# Reshaping a nanobody interface against a DUF7709 domain-containing protein

The starting design was a 117-residue nanobody that lay against a largely helical face of its target, a DUF7709 domain-containing protein. All structures and effects described here were computed, and none was measured. Residues are numbered sequentially along each chain, without an antibody numbering scheme.

Target: MTKVAGLDQLSVINQKVVGEGEVLPQVVLKDGSQVQTGTVATMLHNIELYNVGQRGQIEEELKIAIPTLVKVGLFDLFQVDEWINGTNAGRTFVGLHAKAYLQQKEQENN

Starting design: QVQLVESGGGLVQPGGSLRLSCAASRSLSGISVVGWYRQAPGKERESVASHFSQIGDYYADSVKGRFTISRDNAKNTVYLQMNSLKPEDTAVYYCTTESLPDMSSSWGQGTQVTVSS

Predicted structure:
């Protein structure tokens, strides 16, 4: 079982999108990776905040989510270039960091 | 760890220009993202310009067309050219580098830019 980077931070961050008393479990995927649930929902929420002008902590929260979003296959379905070439600022911010993350991981494997 | 030292800040009149420099203590050639953030009094720090290696340069809407990020790998230096400066650009500007697979970053000490008549 391998914790995906950002797991502990996401367990706190993702509480912002659920009601008081709700528990967002951490789950182990079929490949043995441990991920924090609620990460896509939190990304969508933070993109909305980014698009109305919030910065700072919102930027950090979006970046922290990238390893988990990659692991769960979000960018296999919605390729990063589709995020970067659009007109949505927050989506572009996520797409750029996801693309850089993927490129860096390829370099480490070589 | 890479150490970053910014320079080039100062007092400038509206409409003026400044060029910020950021000297890195070691090679930037393996760094995924280099960029500039700024923090105005009472506000959160925000991204201003970012250079994503082999992807491109990206800018906050408030500075597009006025600011240009560049880097000189031979000198291990990142630059921010700031043209048509406005009072709203007054802030401390920080140089950053990011290593994305391990989610780590390095920050300089900041350089003050003040745009005032």
């Amino acid at each position: 079982m391998t914790k995906v980077a950002g797991l502990d931070q996401l367990s706190v961050i993702n509480q912002k999108v659920v009601g008081e008393g709700e528990v967002l479990p951490q789950v182990v995927l079929k490949d043995g990776s441990q991920v924090q649930t609620g990460t896509v929902a939190t990304m969508l929420h933070n993109i909305e905040l980014y698009n109305v002008g919030q910065r700072g902590q919102i930027e950090e929260e979006l970046k922290i989510a990238i390893p988990t979003l990659v692991k769960v296959g979000l960018f296999d379905l919605f390729q990063v270039d589709e995020w970067i070439n659009g007109t949505n600022a927050g989506r572009t911010f996520v797409g750029l960091h996801a693309k850089a993350y993927l490129q860096q991981k390829e370099q480490e494997n070589n | 760890q890479v150490q970053l030292v910014e320079s080039g800040g100062g007092l400038v009149q509206p409409g003026g220009s400044l060029r910020l420099s950021c000297a890195a203590s070691r090679s930037l050639s393996g760094i995924s993202v280099v960029g500039w953030y700024r923090q105005a009094p009472g506000k959160e720090r925000e991204s201003v310009a970012s250079h994503f290696s082999q992807i491109g340069d990206y800018y906050a809407d408030s500075v597009k067309g006025r600011f240009t990020i560049s880097r000189d790998n031979a000198k291990n230096t990142v630059y921010l050219q700031m043209n048509s400066l406005k009072p709203e650009d007054t802030a401390v500007y920080y140089c950053t580098t990011e290593s994305l697979p391990d989610m780590s970053s390095s920050w300089g000490q900041g350089t003050q830019v003040t745009v005032s008549s």

The binder's three loops, CDR1, CDR2 and CDR3, gathered around the target helix running from L96 to E108. CDR3 also reached a second helix, where binder E98 formed a salt bridge with target K63. The framework lay alongside target R55 to E59 and added a hydrogen bond from its Y37 to target K63.

Each trial made one or more replacements in the best design so far, called the reference.

## Trial 1

The first replacement was S to I at position 32 in CDR1, where serine hydrogen-bonded to target Q104. The variant was predicted to come out level with the reference and was not kept. Isoleucine packed against target A100 and Q104, but the serine's hydrogen bond and three from the framework disappeared. Gains and losses may have cancelled.

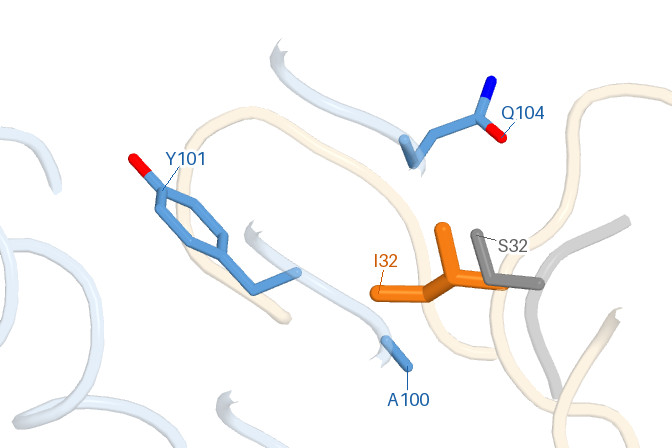
S to I at position 32 near target A100, Y101 and Q104, with the old side chain gray, the new one orange and target residues blue. Throughout, dashed lines are the polar contacts of just the one model drawn; a bond that most other predictions lack is treated as absent in the text.

## Trial 2

S to M at position 32 was paired with I to L at position 55 in CDR2. The serine bonded to target Q104, and the isoleucine rested on target K99, A100 and Q103. The pair hurt predicted binding and left no reliable pose. Both new side chains were hydrophobic, so shape may have been the difficulty, though neither could be blamed separately.

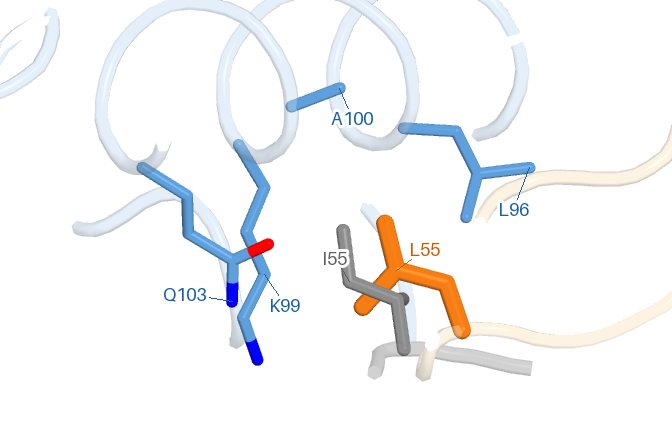
I to L at position 55, with target L96, K99, A100 and Q103.

## Trial 3

This variant carried G to R at position 30 and F to M at position 52. The glycine only grazed target Q104, while the phenylalanine lay against target L96 and H97. Modelled binding was far weaker than that of the reference, and the binder could not be placed with confidence. Losing the ring was a plausible cause, but the arginine could also have contributed.

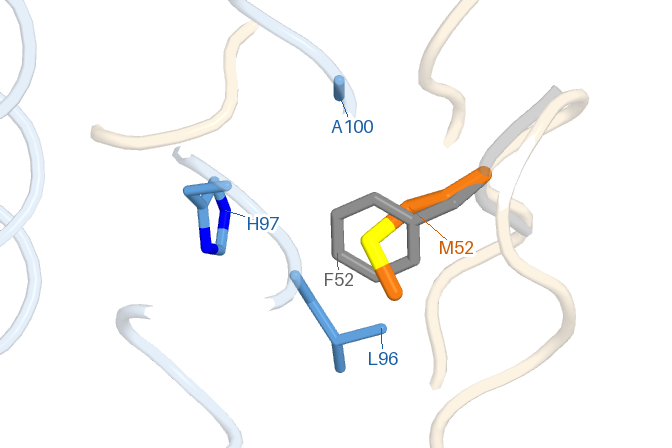
F to M at position 52, overlaid on the earlier pose, with target L96, H97 and A100.

## Trial 4

S to I at position 32 returned, joined in CDR3 by S to N at position 99 and P to A at position 101. Binder S32 bonded to target Q104, S99 had no stable contact, and P101 packed on target K105 and E108. The variant was predicted to finish ahead and became the reference.

Binder I32 covered target A100, Q103 and Q104, and F52 gained contact with target A100. N99 and A101 touched the target only lightly. Since I32 alone had been neutral, the CDR3 replacements probably mattered, perhaps because removing proline let the loop settle differently.

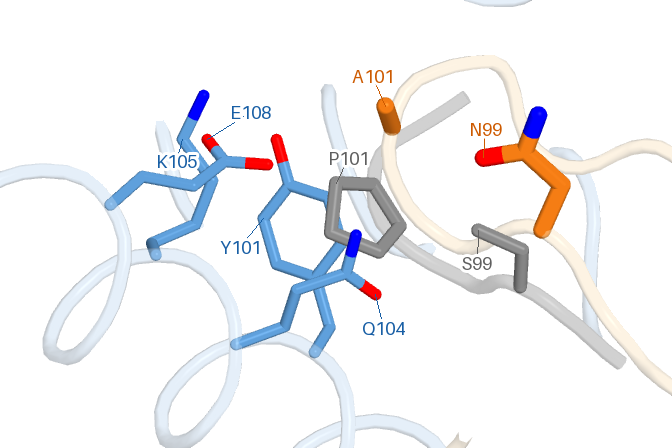
P to A at position 101 and S to N at position 99, with target Y101, Q104, K105 and E108.

## Trial 5

I to L at position 32 accompanied E to Y at position 98. The isoleucine sat on target A100, Q103 and Q104, and the glutamate paired with target K63. Together the replacements greatly hurt computed binding, and no dependable pose emerged. Tyrosine could not supply the negative charge for the salt bridge, a likely cost, although leucine's different branching may also have mattered.

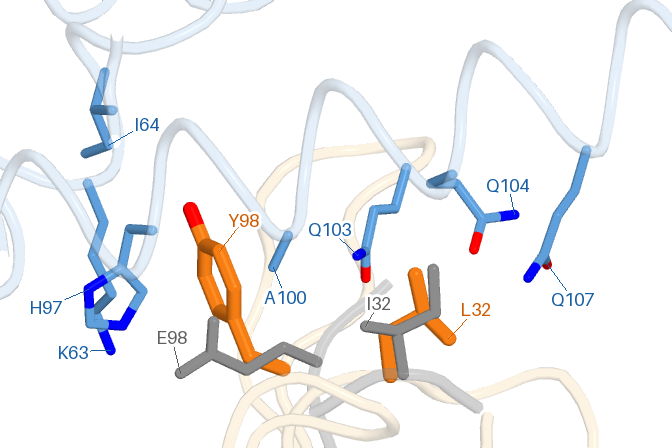
I to L at position 32 and E to Y at position 98, with target residues including K63, A100 and Q104.

## Trial 6

F to A at position 52 was tested alone, at a ring that covered target L96, H97 and A100. Predicted binding was far weaker than the reference's, with no convincing placement. A methyl group presumably could not fill the space the ring had occupied.

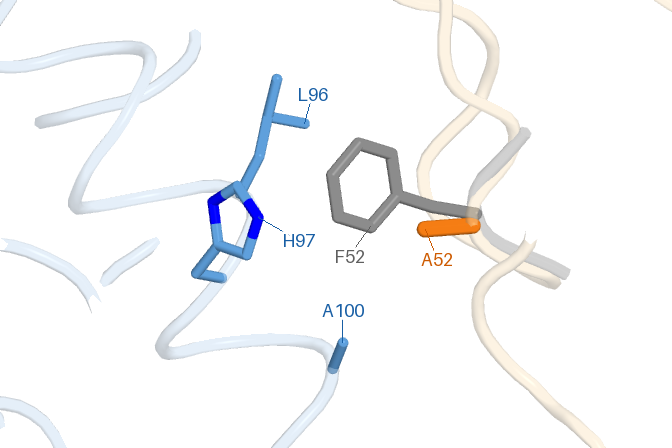
F to A at position 52, overlaid on the earlier pose, with target L96, H97 and A100.

## Trial 7

The replacements were I to R at position 55, which packed on target K99 and A100, and D to S at position 102, which brushed target A5. The variant was expected to fall far behind the reference, and its pose was uncertain. A positive charge near target K99 may have been unfavorable, but the serine's share was unknown.

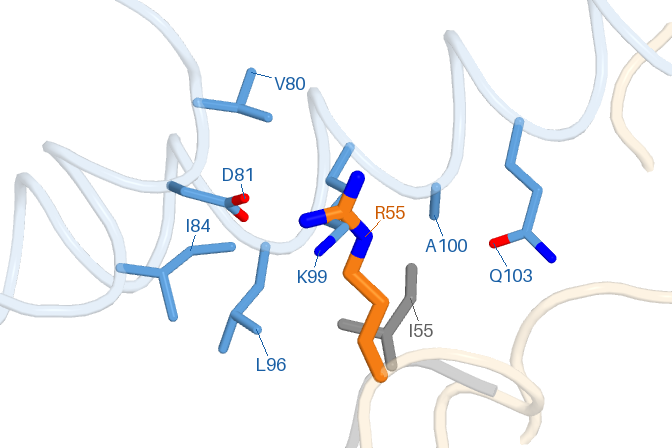
I to R at position 55, overlaid on the earlier pose, with target residues including K99, A100 and Q103.

## Trial 8

S to Q at position 53 came with L to R at position 100. The serine skimmed target Q103, while the leucine packed on target A100, Y101 and Q104 and bonded to Q104 through its backbone. The pair reduced predicted binding. Glutamine remained peripheral. Arginine kept much of the packing but brought its charge close to target K63, so repulsion was a reasonable explanation.

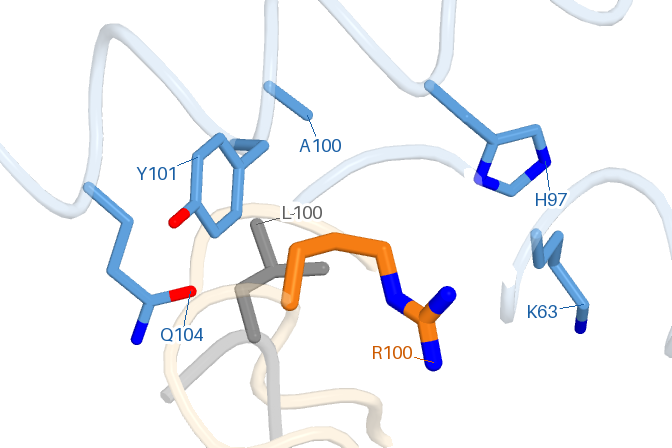
L to R at position 100, with target K63, H97, A100, Y101 and Q104.

## Trial 9

M to L at position 103 altered a CDR3 residue lying on target K63, I64, P67 and Y101. Modelled binding was stronger, and this variant became the reference.

Leucine packed on target A5, I64 and P67, a nonpolar patch that may have suited its compact, less flexible side chain. Nearby, binder N99 gained packing on target Q104. Binder L100 gained contact with target K63, while losing its packing on target A100 and its backbone bond to Q104.

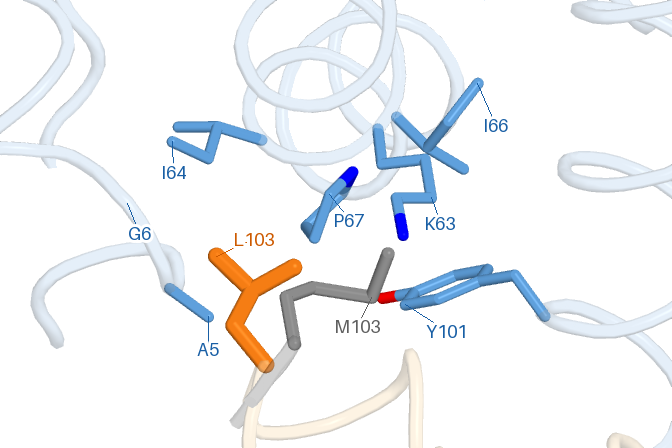
M to L at position 103, with target residues including A5, I64 and P67.

## Trial 10

G to R at position 30 was now tested alone, where glycine lay at the fringe of target Q104 and Q107. The variant was predicted to match the reference and was not retained. Arginine packed on target Q107 and bonded to its backbone, but such contacts at an interface's edge may barely repay the cost of immobilizing a long side chain. This tolerance pointed toward position 52 as the cause of the loss in trial 3.

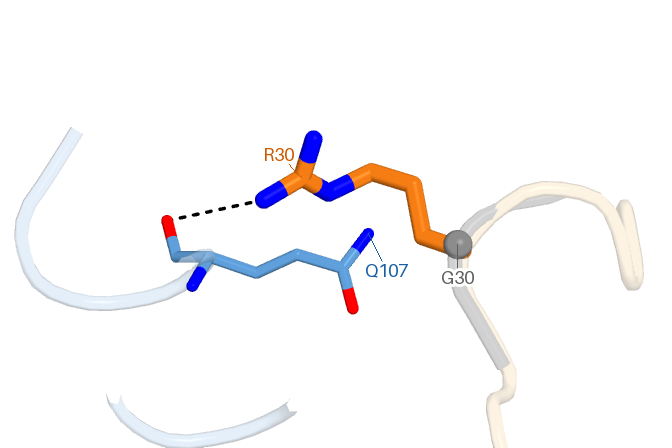
G to R at position 30, with target Q107.

## Trial 11

Three replacements were combined: F to G at position 52, S to Q at position 53 and A to Y at position 101. The ring covered target L96, H97 and A100, the serine's backbone bonded to target Q103, and the alanine met target Q104 and K105. Computed binding suffered greatly, and no trustworthy pose remained. Removing the ring could have been enough, so little was learned about the other two replacements.

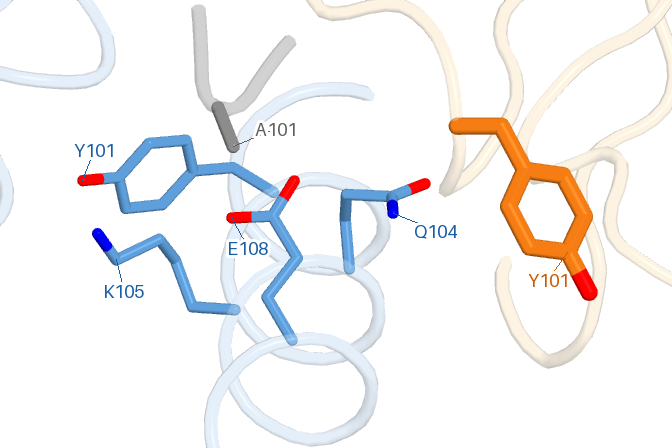
A to Y at position 101, overlaid on the earlier pose, with target Y101, Q104, K105 and E108.

## Trial 12

F to N at position 52 put a polar amide in place of the ring on target L96, H97 and A100. Predicted binding was far weaker than that of the reference, and the placement was unresolved. Like alanine, asparagine probably offered too little nonpolar surface.

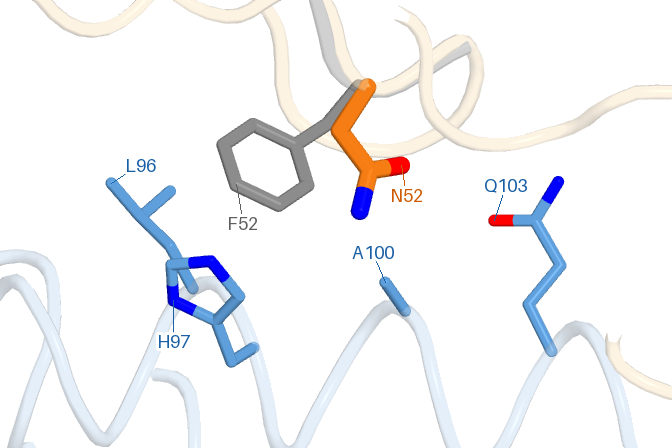
F to N at position 52, overlaid on the earlier pose, with target L96, H97, A100 and Q103.

## Trial 13

This trial joined G to A at position 30, F to M at position 52 and N to M at position 99. The glycine grazed target Q104 and Q107, the ring covered target L96, H97 and A100, and the asparagine packed on target Q104 and bonded to E108. The variant was expected to trail far behind and had no secure pose. The resemblance to trial 3 suggested that a flexible hydrophobic chain could not replace the flat ring, though methionine was never tested alone there.

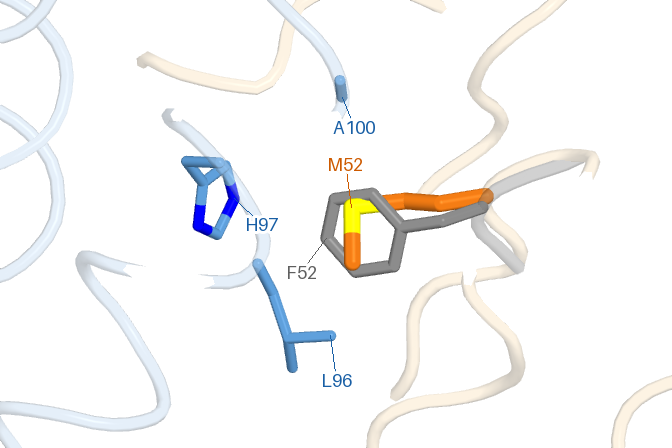
F to M at position 52, overlaid on the earlier pose, with target L96, H97 and A100.

## Trial 14

I to V at position 32 was made with F to S at position 52. The isoleucine spanned target A100, Q103, Q104 and Q107, and the phenylalanine target L96, H97 and A100. The pair severely hurt predicted binding. The binder adopted a different pose, with valine on target L96 and serine making no lasting contact. The ring may therefore have helped to set the whole binder's orientation.

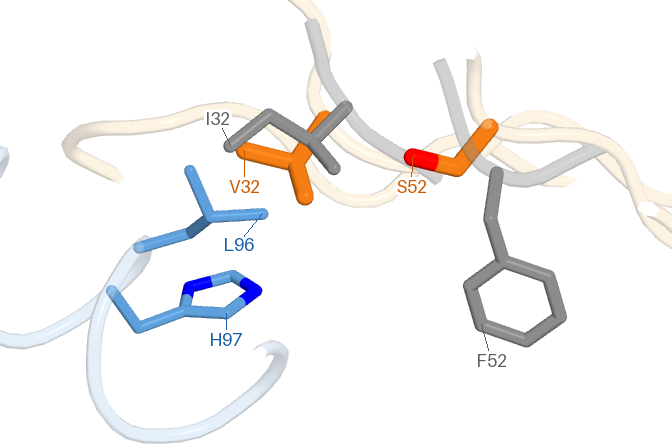
I to V at position 32 and F to S at position 52, with the old binder overlaid on the new pose near target L96 and H97.

## Trial 15

L to I at position 100 was paired with A to I at position 101. The leucine touched target K63, H97 and Y101, and the alanine target Q104 and K105. Modelled binding was stronger, making this the new reference.

Binder I100 packed on target I66 and Y101, while I101 added target Y101 to the alanine's contacts. Binder N99 exchanged packing on target Q104 for a hydrogen bond. Two branched side chains against the target's tyrosine probably improved the fit, although their contributions were not separated.

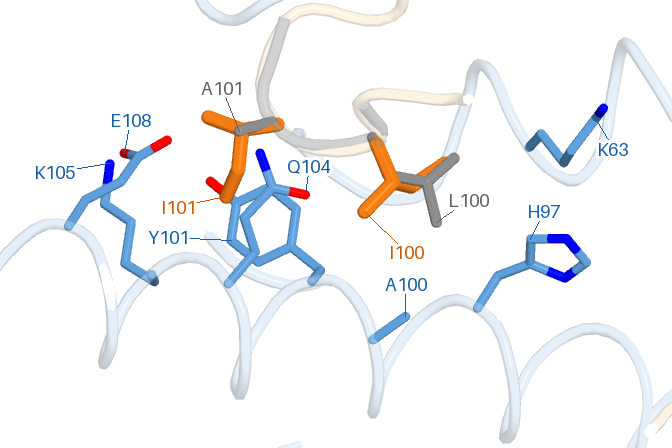
L to I at position 100 and A to I at position 101, with target residues including Y101, Q104 and K105.

## Trial 16

The replacements were Y to P at position 58, I to H at position 100 and L to M at position 103. The tyrosine bonded to target Y50 and packed on target F93 and L96. The isoleucine met target I66 and Y101, and the leucine target A5, I64 and P67. The variant was predicted to land far behind the reference.

Proline retained only target L96. Histidine formed hydrogen bonds with target H97 and Q104 but lost I66, and methionine kept the leucine's partners while reversing trial 9. The new polar contacts apparently could not offset the lost packing.

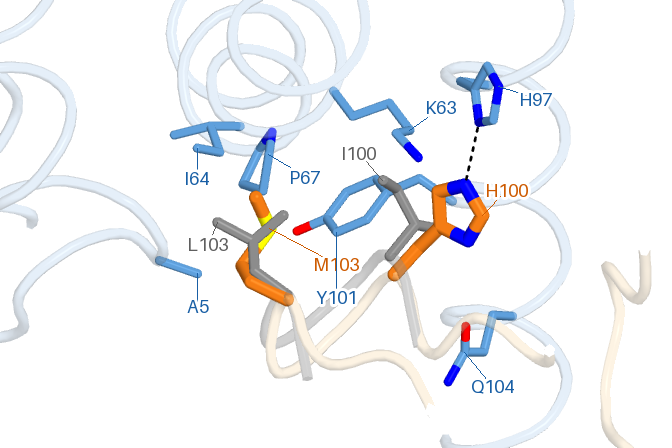
I to H at position 100 and L to M at position 103, with target residues including I64, P67, H97 and Y101.

## Trial 17

I to R at position 55 was combined with Y to S at position 58 and I to G at position 100. Binder I55 lay on target K99, A100 and Q103, Y58 on target Y50, F93 and L96, and I100 on target I66 and Y101. Predicted binding was badly impaired, with no credible pose. Three packing side chains had gone at once, so the loss could not be assigned to any one.

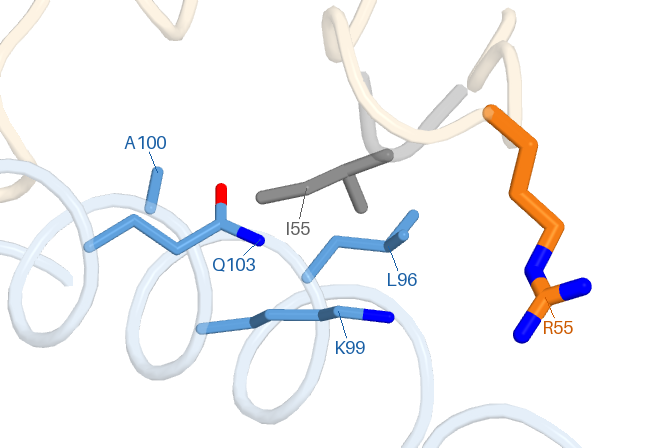
I to R at position 55, overlaid on the earlier pose, with target L96, K99, A100 and Q103.

## Trial 18

V to I at position 33 lengthened a CDR1 side chain that scarcely reached target A100. Computed binding was stronger than the reference's, and the replacement was kept. Isoleucine packed on target A100, and binder I100 gained contact with target H97. The extra carbon probably filled a small gap above the target's alanine.

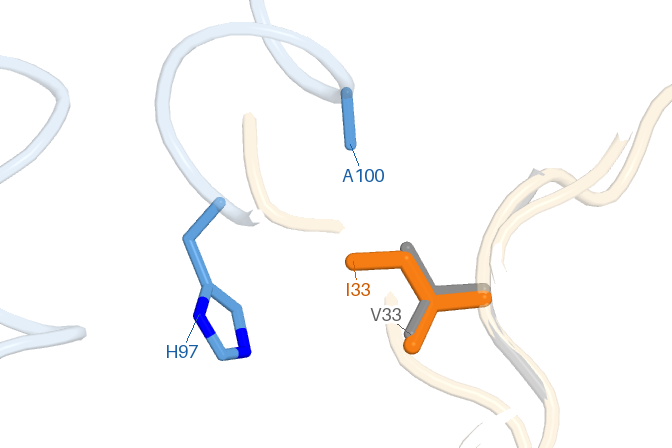
V to I at position 33, with target H97 and A100.

## The resulting design

The best design was that of trial 18. It differed from the start at I32, I33, N99, I100, I101 and L103, had a confidently modelled interface, and was predicted to bind far better.

Final design: QVQLVESGGGLVQPGGSLRLSCAASRSLSGIIIVGWYRQAPGKERESVASHFSQIGDYYADSVKGRFTISRDNAKNTVYLQMNSLKPEDTAVYYCTTENIIDLSSSWGQGTQVTVSS

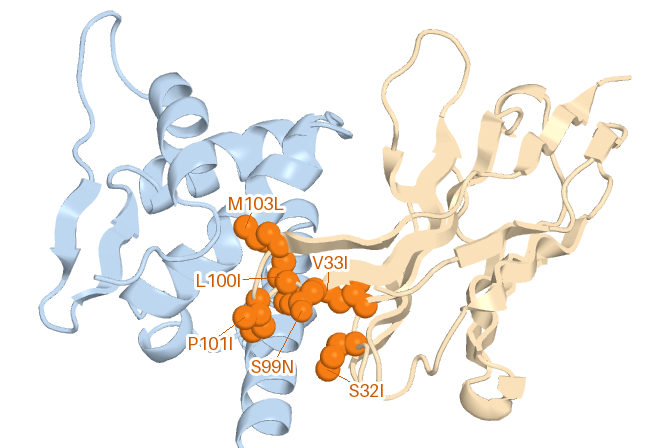
The whole final complex, with the target pale blue, the binder pale orange and side chains that differ from the start as orange spheres.

## What this target wants from a binder

The predictions favored close hydrophobic packing along the target helix from L96 to K105. The clearest requirement was the binder's phenylalanine at position 52, over target L96, H97 and A100. Every variant lacking it fared far worse, although no other aromatic residue was tried. Around it, the favored design placed isoleucines at positions 32, 33 and 55 against target A100, and tyrosine at position 58 against target Y50, F93 and L96.

In CDR3, the predictions favored isoleucines at positions 100 and 101 against target Y101, and leucine at position 103 on target A5, I64 and P67. Binder E98 supplied a negative charge for target K63, and N99 a hydrogen bond to target Q104. Of these CDR3 choices, only the leucine was tested alone.

The predictions argued against small or polar residues at position 52. More tentatively, they disfavored removing E98 or Y58 and placing arginine at position 55 or 100, near the target's lysines. Extra contacts from position 30 at the rim brought no predicted benefit, whereas modest adjustments of nonpolar shape within the interface did.